# Designing a nanobody against a DjlA N-terminal domain-containing protein

The target is a co-chaperone DjlA N-terminal domain-containing protein from unclassified Synechococcaceae.

Target sequence: MITYEELTSEQRHLYLQALVAVARADGAIDEAETAFLADIAVGCGVDEATLAGLLKGEAIDPSQFPPLRGEVGALILRDAAAMAVINNDFTEGEEALIKAMGSALGFAADEVEEFLNWGFMGMQWQKMAVRLIEQYA

Starting nanobody, numbered sequentially along the chain: DVQLQASGGGSVQAGGSLRLSCVASQNISDDNMMGWYRQVPGSQRERVALIMNDLTYYAGSVEGRFTISRDNAKNSIYLQMNNLKPEDSAVYYCRASVDPSYWGQGTQVTVSS

Predicted complex (target, then binder):
Amino acid sequence: MITYEELTSEQRHLYLQALVAVARADGAIDEAETAFLADIAVGCGVDEATLAGLLKGEAIDPSQFPPLRGEVGALILRDAAAMAVINNDFTEGEEALIKAMGSALGFAADEVEEFLNWGFMGMQWQKMAVRLIEQYA
Amino acid sequence: DVQLQASGGGSVQAGGSLRLSCVASQNISDDNMMGWYRQVPGSQRERVALIMNDLTYYAGSVEGRFTISRDNAKNSIYLQMNNLKPEDSAVYYCRASVDPSYWGQGTQVTVSS
Repeated sequence: MITYEELTSEQRHLYLQALVAVARADGAIDEAETAFLADIAVGCGVDEATLAGLLKGEAIDPSQFPPLRGEVGALILRDAAAMAVINNDFTEGEEALIKAMGSALGFAADEVEEFLNWGFMGMQWQKMAVRLIEQYA
Repeated sequence: DVQLQASGGGSVQAGGSLRLSCVASQNISDDNMMGWYRQVPGSQRERVALIMNDLTYYAGSVEGRFTISRDNAKNSIYLQMNNLKPEDSAVYYCRASVDPSYWGQGTQVTVSS
């Protein structure tokens, strides 16, 4: 599986732009989302000034993503879905944004649906963990 | 290439129940995502329920009323629909990640007030 270390600098920047766009899709970005983005930026070798610029700047229009169908585009869509579920609140706005990004990246709607469904099942996995603990309350 | 055939639709009064069936042409592994979608004319298909292994997902509008289940011996998934409402009226489709572009004909559900 492709890793962050295998992305070009341009691809790492685009990857972060995608995640920031999803994090901002429902309005204000929260501390959990900010911490997650900061950790990813470190892993990608993107400095704090660059990340701060992305967080304060105009969000990327999803239609402007370049064609990247393949492992890089798949990584972007998978982690965009992961960002969307971070607060157990996968919204219609986030879903629409991920669909638009997937189309621009060159994925068919049915292919993008697989990444969205993975995200929804991830939410169920997290809810199951909560219930496992609560049964001992 | 896996073919899926949905059936069990029909007309029912609000508050009623229906059970939809989806039969696959061959065995589909439990770790393959399967699910039910629905479509009202003029709208995009809506995700209703998903199943993979022991995990299930339901759209908020149907949670608590609908139950998805799997019977591997029959290569089938089901959707038990209880306490049906007029807004549940749609053509229902089943789908599997093994062949994600295959939708089939679907089965019509009509719920009258």

All structures here are predicted, and every binding outcome is computed from them rather than measured.

## The CDR3 and CDR2 loops

The nanobody edit S97->N, in CDR3, is predicted to weaken binding. Serine hydrogen-bonds to target E114, whereas the longer asparagine only grazes target E114 and N117. Binder R95 also loses its salt bridge to E114, so the edit probably disturbs a small polar network. The starting design remains the parent sequence, on which the next edit is made.

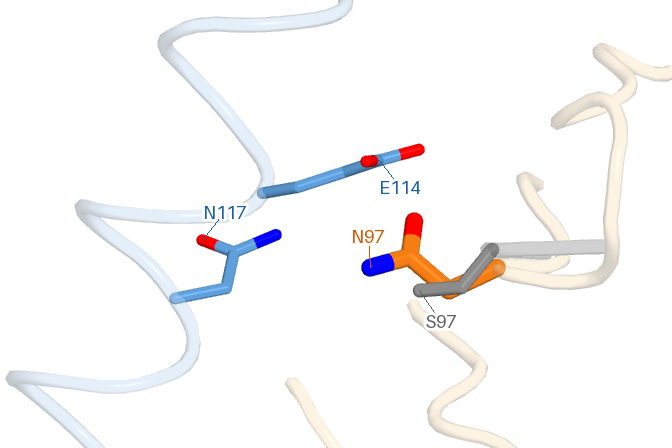
S97->N beside target E114 and N117, with the old side chain in gray, the new one in orange and target residues in blue. Throughout, dashed lines are the polar contacts of just the one model drawn; a bond that most other predictions lack is treated as absent in the text.

With Y57->H in CDR2, predicted affinity is higher. Tyrosine rests against target F120 and Q124; histidine keeps the F120 contact and hydrogen-bonds to Q124, plausibly because its smaller ring offers a well-placed nitrogen. Binder L55 also reaches Q124, and binder R95 gains a salt bridge to target D110. This variant becomes the parent sequence.

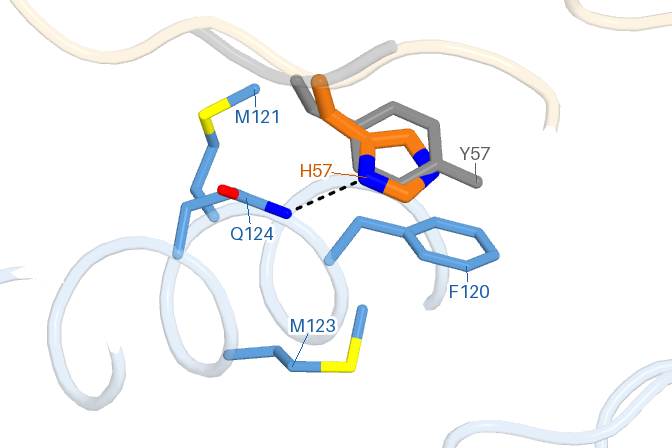
Y57->H with target F120, M121, M123 and Q124.

The variant L55->Q/S97->N comes out far behind in the prediction. In the parent sequence, CDR2's L55 lies against target M121, Q124, W125 and M128, a largely nonpolar patch that may suit glutamine poorly. N97 is already unfavorable alone. The variant cannot be placed reliably on the target, so its contacts are unknown, and both edits are dropped.

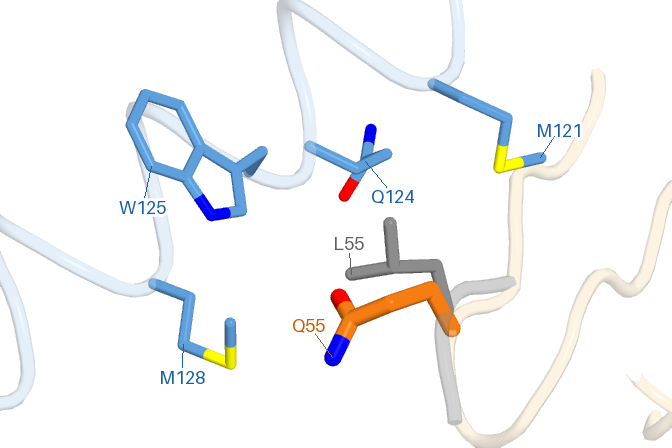
L55->Q, with the variant laid onto the earlier design's pose, near target M121, Q124, W125 and M128.

After V98->I in CDR3, predicted binding is essentially unchanged. Neither side chain makes lasting contact with the target, which probably explains the tolerance. Binder H57 picks up target M121, while binder L55 loses it and the R95 salt bridge to target D110 disappears. The parent sequence keeps valine.

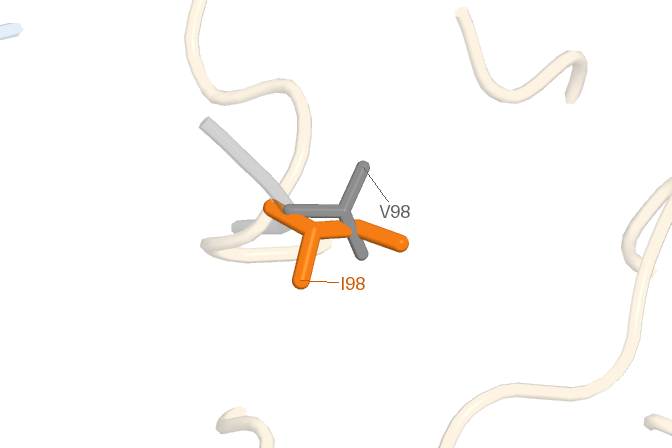
V98->I, with no target residue close enough to be drawn.

## Side chains facing target M121

Combining M33->I/H57->Y leaves predicted affinity about level. In CDR1, isoleucine covers target N117 and M121 just as methionine does. The restored tyrosine touches target F120 and M123 but lacks the hydrogen bond to Q124, and binder S97 loses its bond to target E114. Isoleucine may offset the loss of histidine, though the pair cannot establish that. Neither edit is kept.

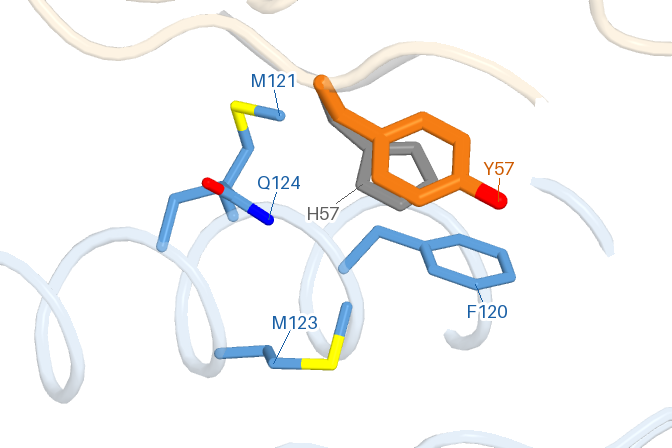
H57->Y with target F120, M121, M123 and Q124.

M33->T/M52->I is predicted to weaken binding sharply. The short, polar threonine gives up methionine's packing on target N117 and M121, and binder L55 also loses M121. At CDR2 position 52, isoleucine still meets M121, so position 33 is the likelier cause. The parent sequence stands.

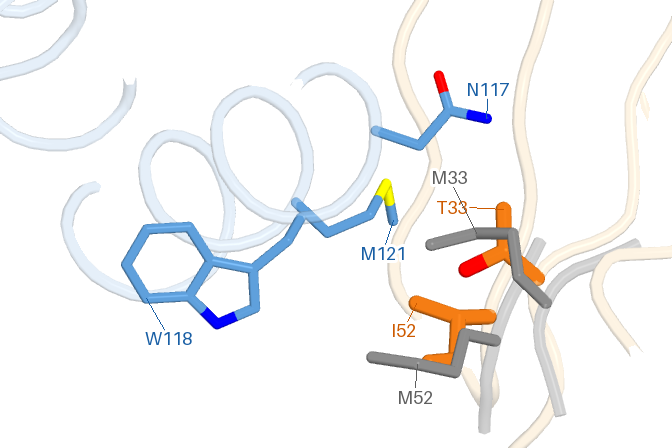
M33->T/M52->I with target N117, W118 and M121.

For L55->Y/T56->A, both in CDR2, predicted affinity is much lower. Leucine fits against target M121, Q124, W125 and M128, while threonine only brushes M121 and Q124. Tyrosine could be too bulky, or alanine could alter the loop, but no dependable model of the complex emerges to distinguish these ideas. The variant is set aside.

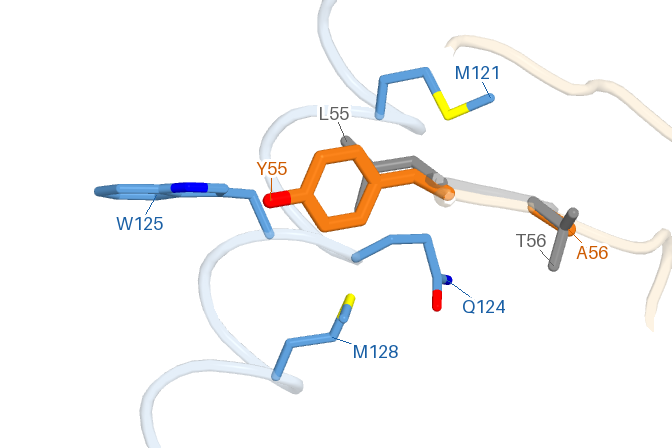
L55->Y/T56->A near target M121, Q124, W125 and M128.

## The loops around target E114 and N117

The pair M33->I/S97->D is expected to help. Isoleucine again preserves packing on target N117 and M121. Aspartate trades serine's hydrogen bond to target E114 for one to N117, while still lying against E114, and binder R95 loses its E114 salt bridge. An acid beside a glutamate would ordinarily be suspect, but the bond to the N117 amide may compensate. Credit cannot be divided between the edits, and both enter the parent sequence.

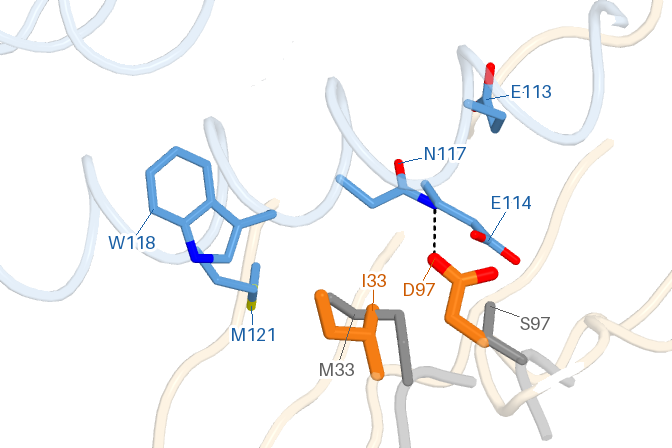
M33->I/S97->D with target E113, E114, N117, W118 and M121.

With V98->I/D99->Y in CDR3, predicted binding is improved. I98 makes no sustained contact, but tyrosine packs against target E114, which D99 does not engage. Binder S101 also settles against E114 and hydrogen-bonds to it through the backbone. Since V98->I alone is neutral in an earlier background, position 99 probably matters more, perhaps because a negative charge leaves an acidic neighborhood. Both edits are carried forward.

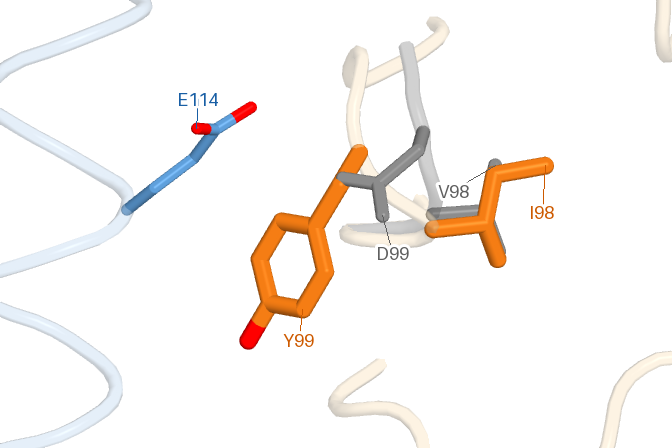
V98->I/D99->Y with target E114.

H57->F/D97->R is expected to hurt considerably. Phenylalanine cannot reproduce histidine's hydrogen bond to target Q124. Arginine replaces the compact aspartate bonded to target N117 with a long side chain of opposite charge. Either change could be responsible, and the modelled pose is too uncertain to tell. The parent sequence is retained.

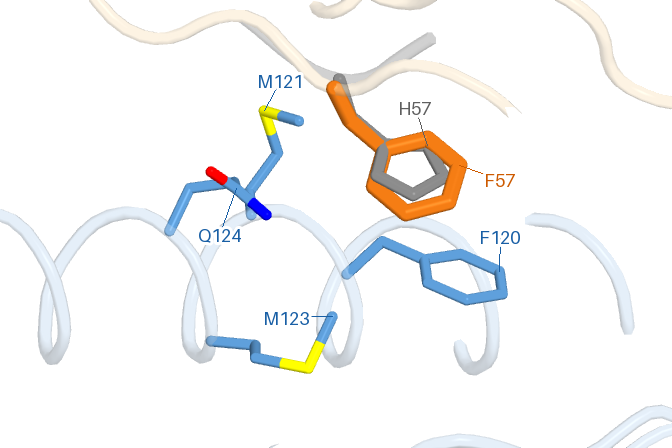
H57->F near target F120, M121, M123 and Q124.

The variant M52->Q/Y99->N comes out roughly even in the prediction. Glutamine packs on target M121 as methionine does, although binder H57 loses that contact. Asparagine only skims target E114, suggesting that the tyrosine ring is dispensable and that another uncharged polar residue can serve. The edits are not adopted.

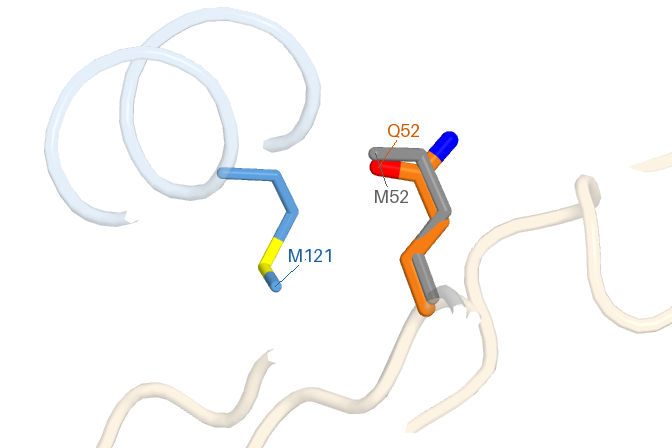
M52->Q with target M121.

Predicted binding is about the same with Y99->N/S101->N. N99 lightly touches target E111 and E114, and N101, in CDR3, loses serine's packing and hydrogen bonds to E114. Binder Y102 instead contacts target D110 and E114 and hydrogen-bonds to the latter, which may make up the difference. The parent sequence does not change.

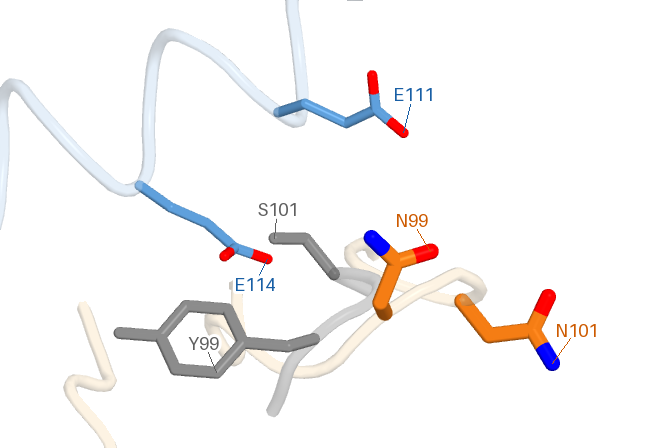
Y99->N/S101->N near target E111 and E114, with the old binder laid onto the new pose.

## The surface from target D110 to M128

Under H57->R/S101->G, predicted binding is greatly reduced. Arginine still lies against target F120 and Q124, but loses the Q124 hydrogen bond and the M121 contact. Glycine keeps only the backbone bond to target E114 and may loosen the loop. A new backbone bond from binder Y99 to E114 apparently fails to compensate, and the variant is discarded.

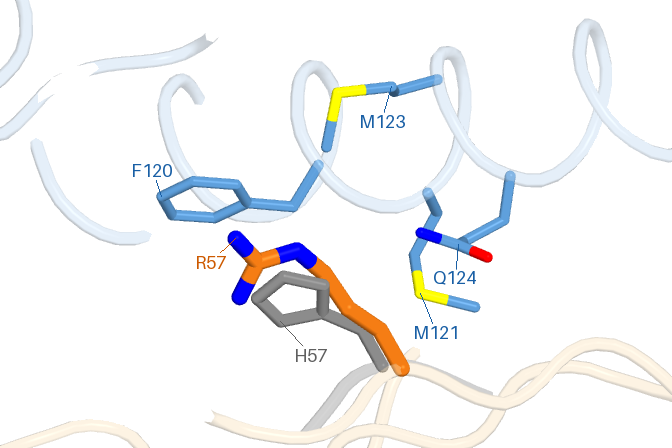
H57->R with target F120, M121, M123 and Q124.

I33->T/R95->S falls well behind in the prediction. Threonine has just a glancing contact with target M121, where isoleucine packs on both N117 and M121. In CDR3, serine loses everything R95 supplies: a salt bridge to target D110, a hydrogen bond to its backbone, and packing on E113. Both replacements seem too short, and neither is kept.

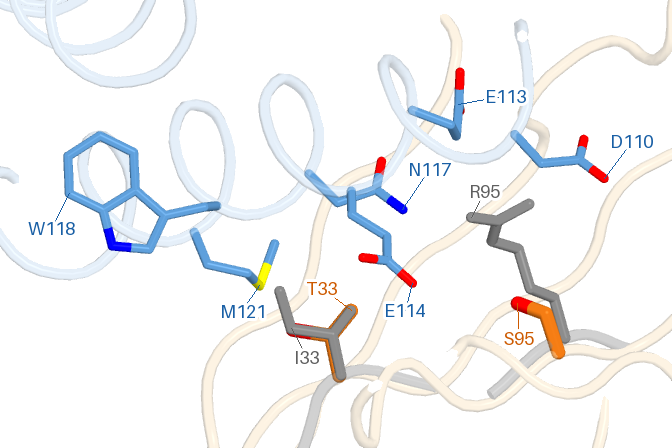
I33->T/R95->S with target D110, E113, E114, N117, W118 and M121.

The combination I33->S/L55->M gives much lower predicted affinity. Methionine preserves leucine's contacts with target Q124, W125 and M128, but serine loses M121 and scarcely reaches N117. Binder H57 also stops packing on M121 and Q124. As with threonine, a small polar residue at position 33 is the likelier problem. The parent sequence stays.

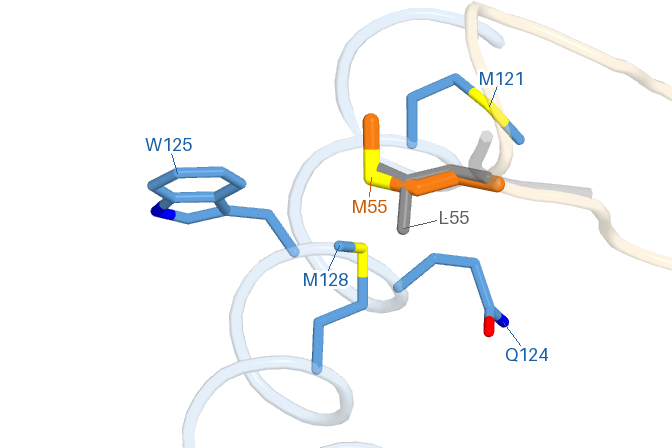
L55->M with target M121, Q124, W125 and M128.

Y99->L/S101->R is predicted to weaken binding substantially. Leucine makes only faint contact with target E114. Arginine replaces serine's hydrogen bonds with an E114 salt bridge and packs on target D110, E111 and E114. These seemingly attractive contacts do not explain the result, a reminder that a new charge pair need not improve a design. Both edits are dropped.

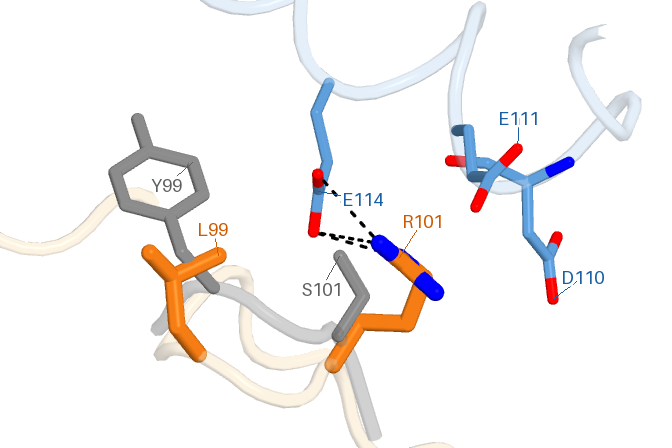
Y99->L/S101->R with target D110, E111 and E114.

With T56->Q/R95->N, predicted binding is reduced. Glutamine, like threonine, sits at the fringe of target M121 and Q124. Asparagine gives up arginine's contacts with target D110 and E113 and only grazes N117, while binder L50 loses target F120. The missing reach and charge at position 95 are the probable cause, and the parent sequence is unchanged.

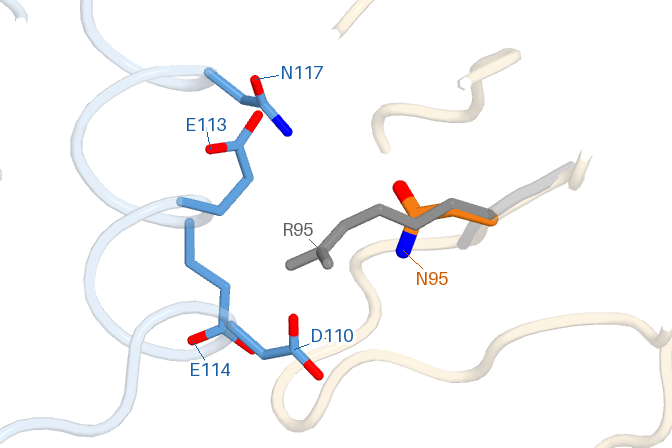
R95->N with target D110, E113, E114 and N117.

## What the target asks of a binder

The best design carries M33->I/Y57->H/S97->D/V98->I/D99->Y. Its predicted binding is far stronger than that of the starting nanobody, and its interface is modelled with confidence.

Final sequence: DVQLQASGGGSVQAGGSLRLSCVASQNISDDNIMGWYRQVPGSQRERVALIMNDLTHYAGSVEGRFTISRDNAKNSIYLQMNNLKPEDSAVYYCRADIYPSYWGQGTQVTVSS

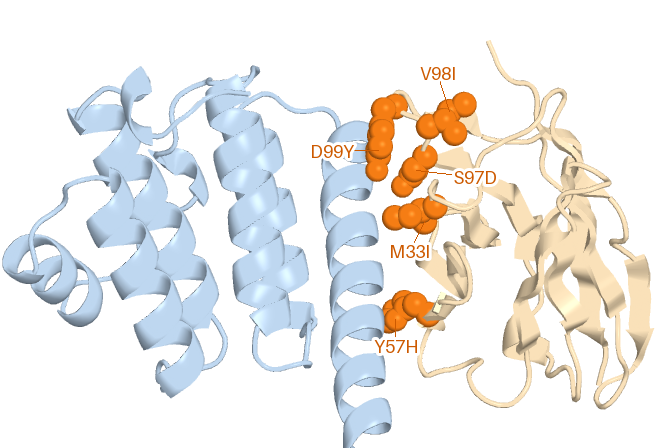
The final complex, with the target in pale blue, the binder in pale orange and side chains that differ from the start as orange spheres.

The predictions favor a binder that matches both the acidic and the nonpolar parts of this helical site. On the acidic side, they favor a long, positive R95 reaching target D110 and E113. The binder's framework adds support that no variant tests: R47 forms salt bridges with target E95 and E113, despite lying near the like-charged K99, Y37 hydrogen-bonds to target E113 and N117, and W103 to target D110. In CDR3, the favored arrangement has aspartate at 97 bonding to target N117, tyrosine or asparagine at 99, and a hydrogen-bond partner for target E114, supplied by binder S101 or Y102.

On the nonpolar side, the predictions favor isoleucine or methionine at binder position 33 over target N117 and M121, supported by binder L50 and M52, with leucine at 55 against target W125 and M128. Histidine at 57, which packs on target F120 and hydrogen-bonds to Q124, is the only edit predicted to help in isolation. Binder positions 52 and 98 appear to allow some variation.

The predictions argue against asparagine at 97, small polar residues at 33 and shorter, uncharged replacements for R95. Variants that replace L55, or put arginine at 57, 97 or 101, also fare poorly, so extra positive charge is no general answer to this target's acidic patch. Apart from N97, these warnings rest on paired edits and are less certain for any single residue.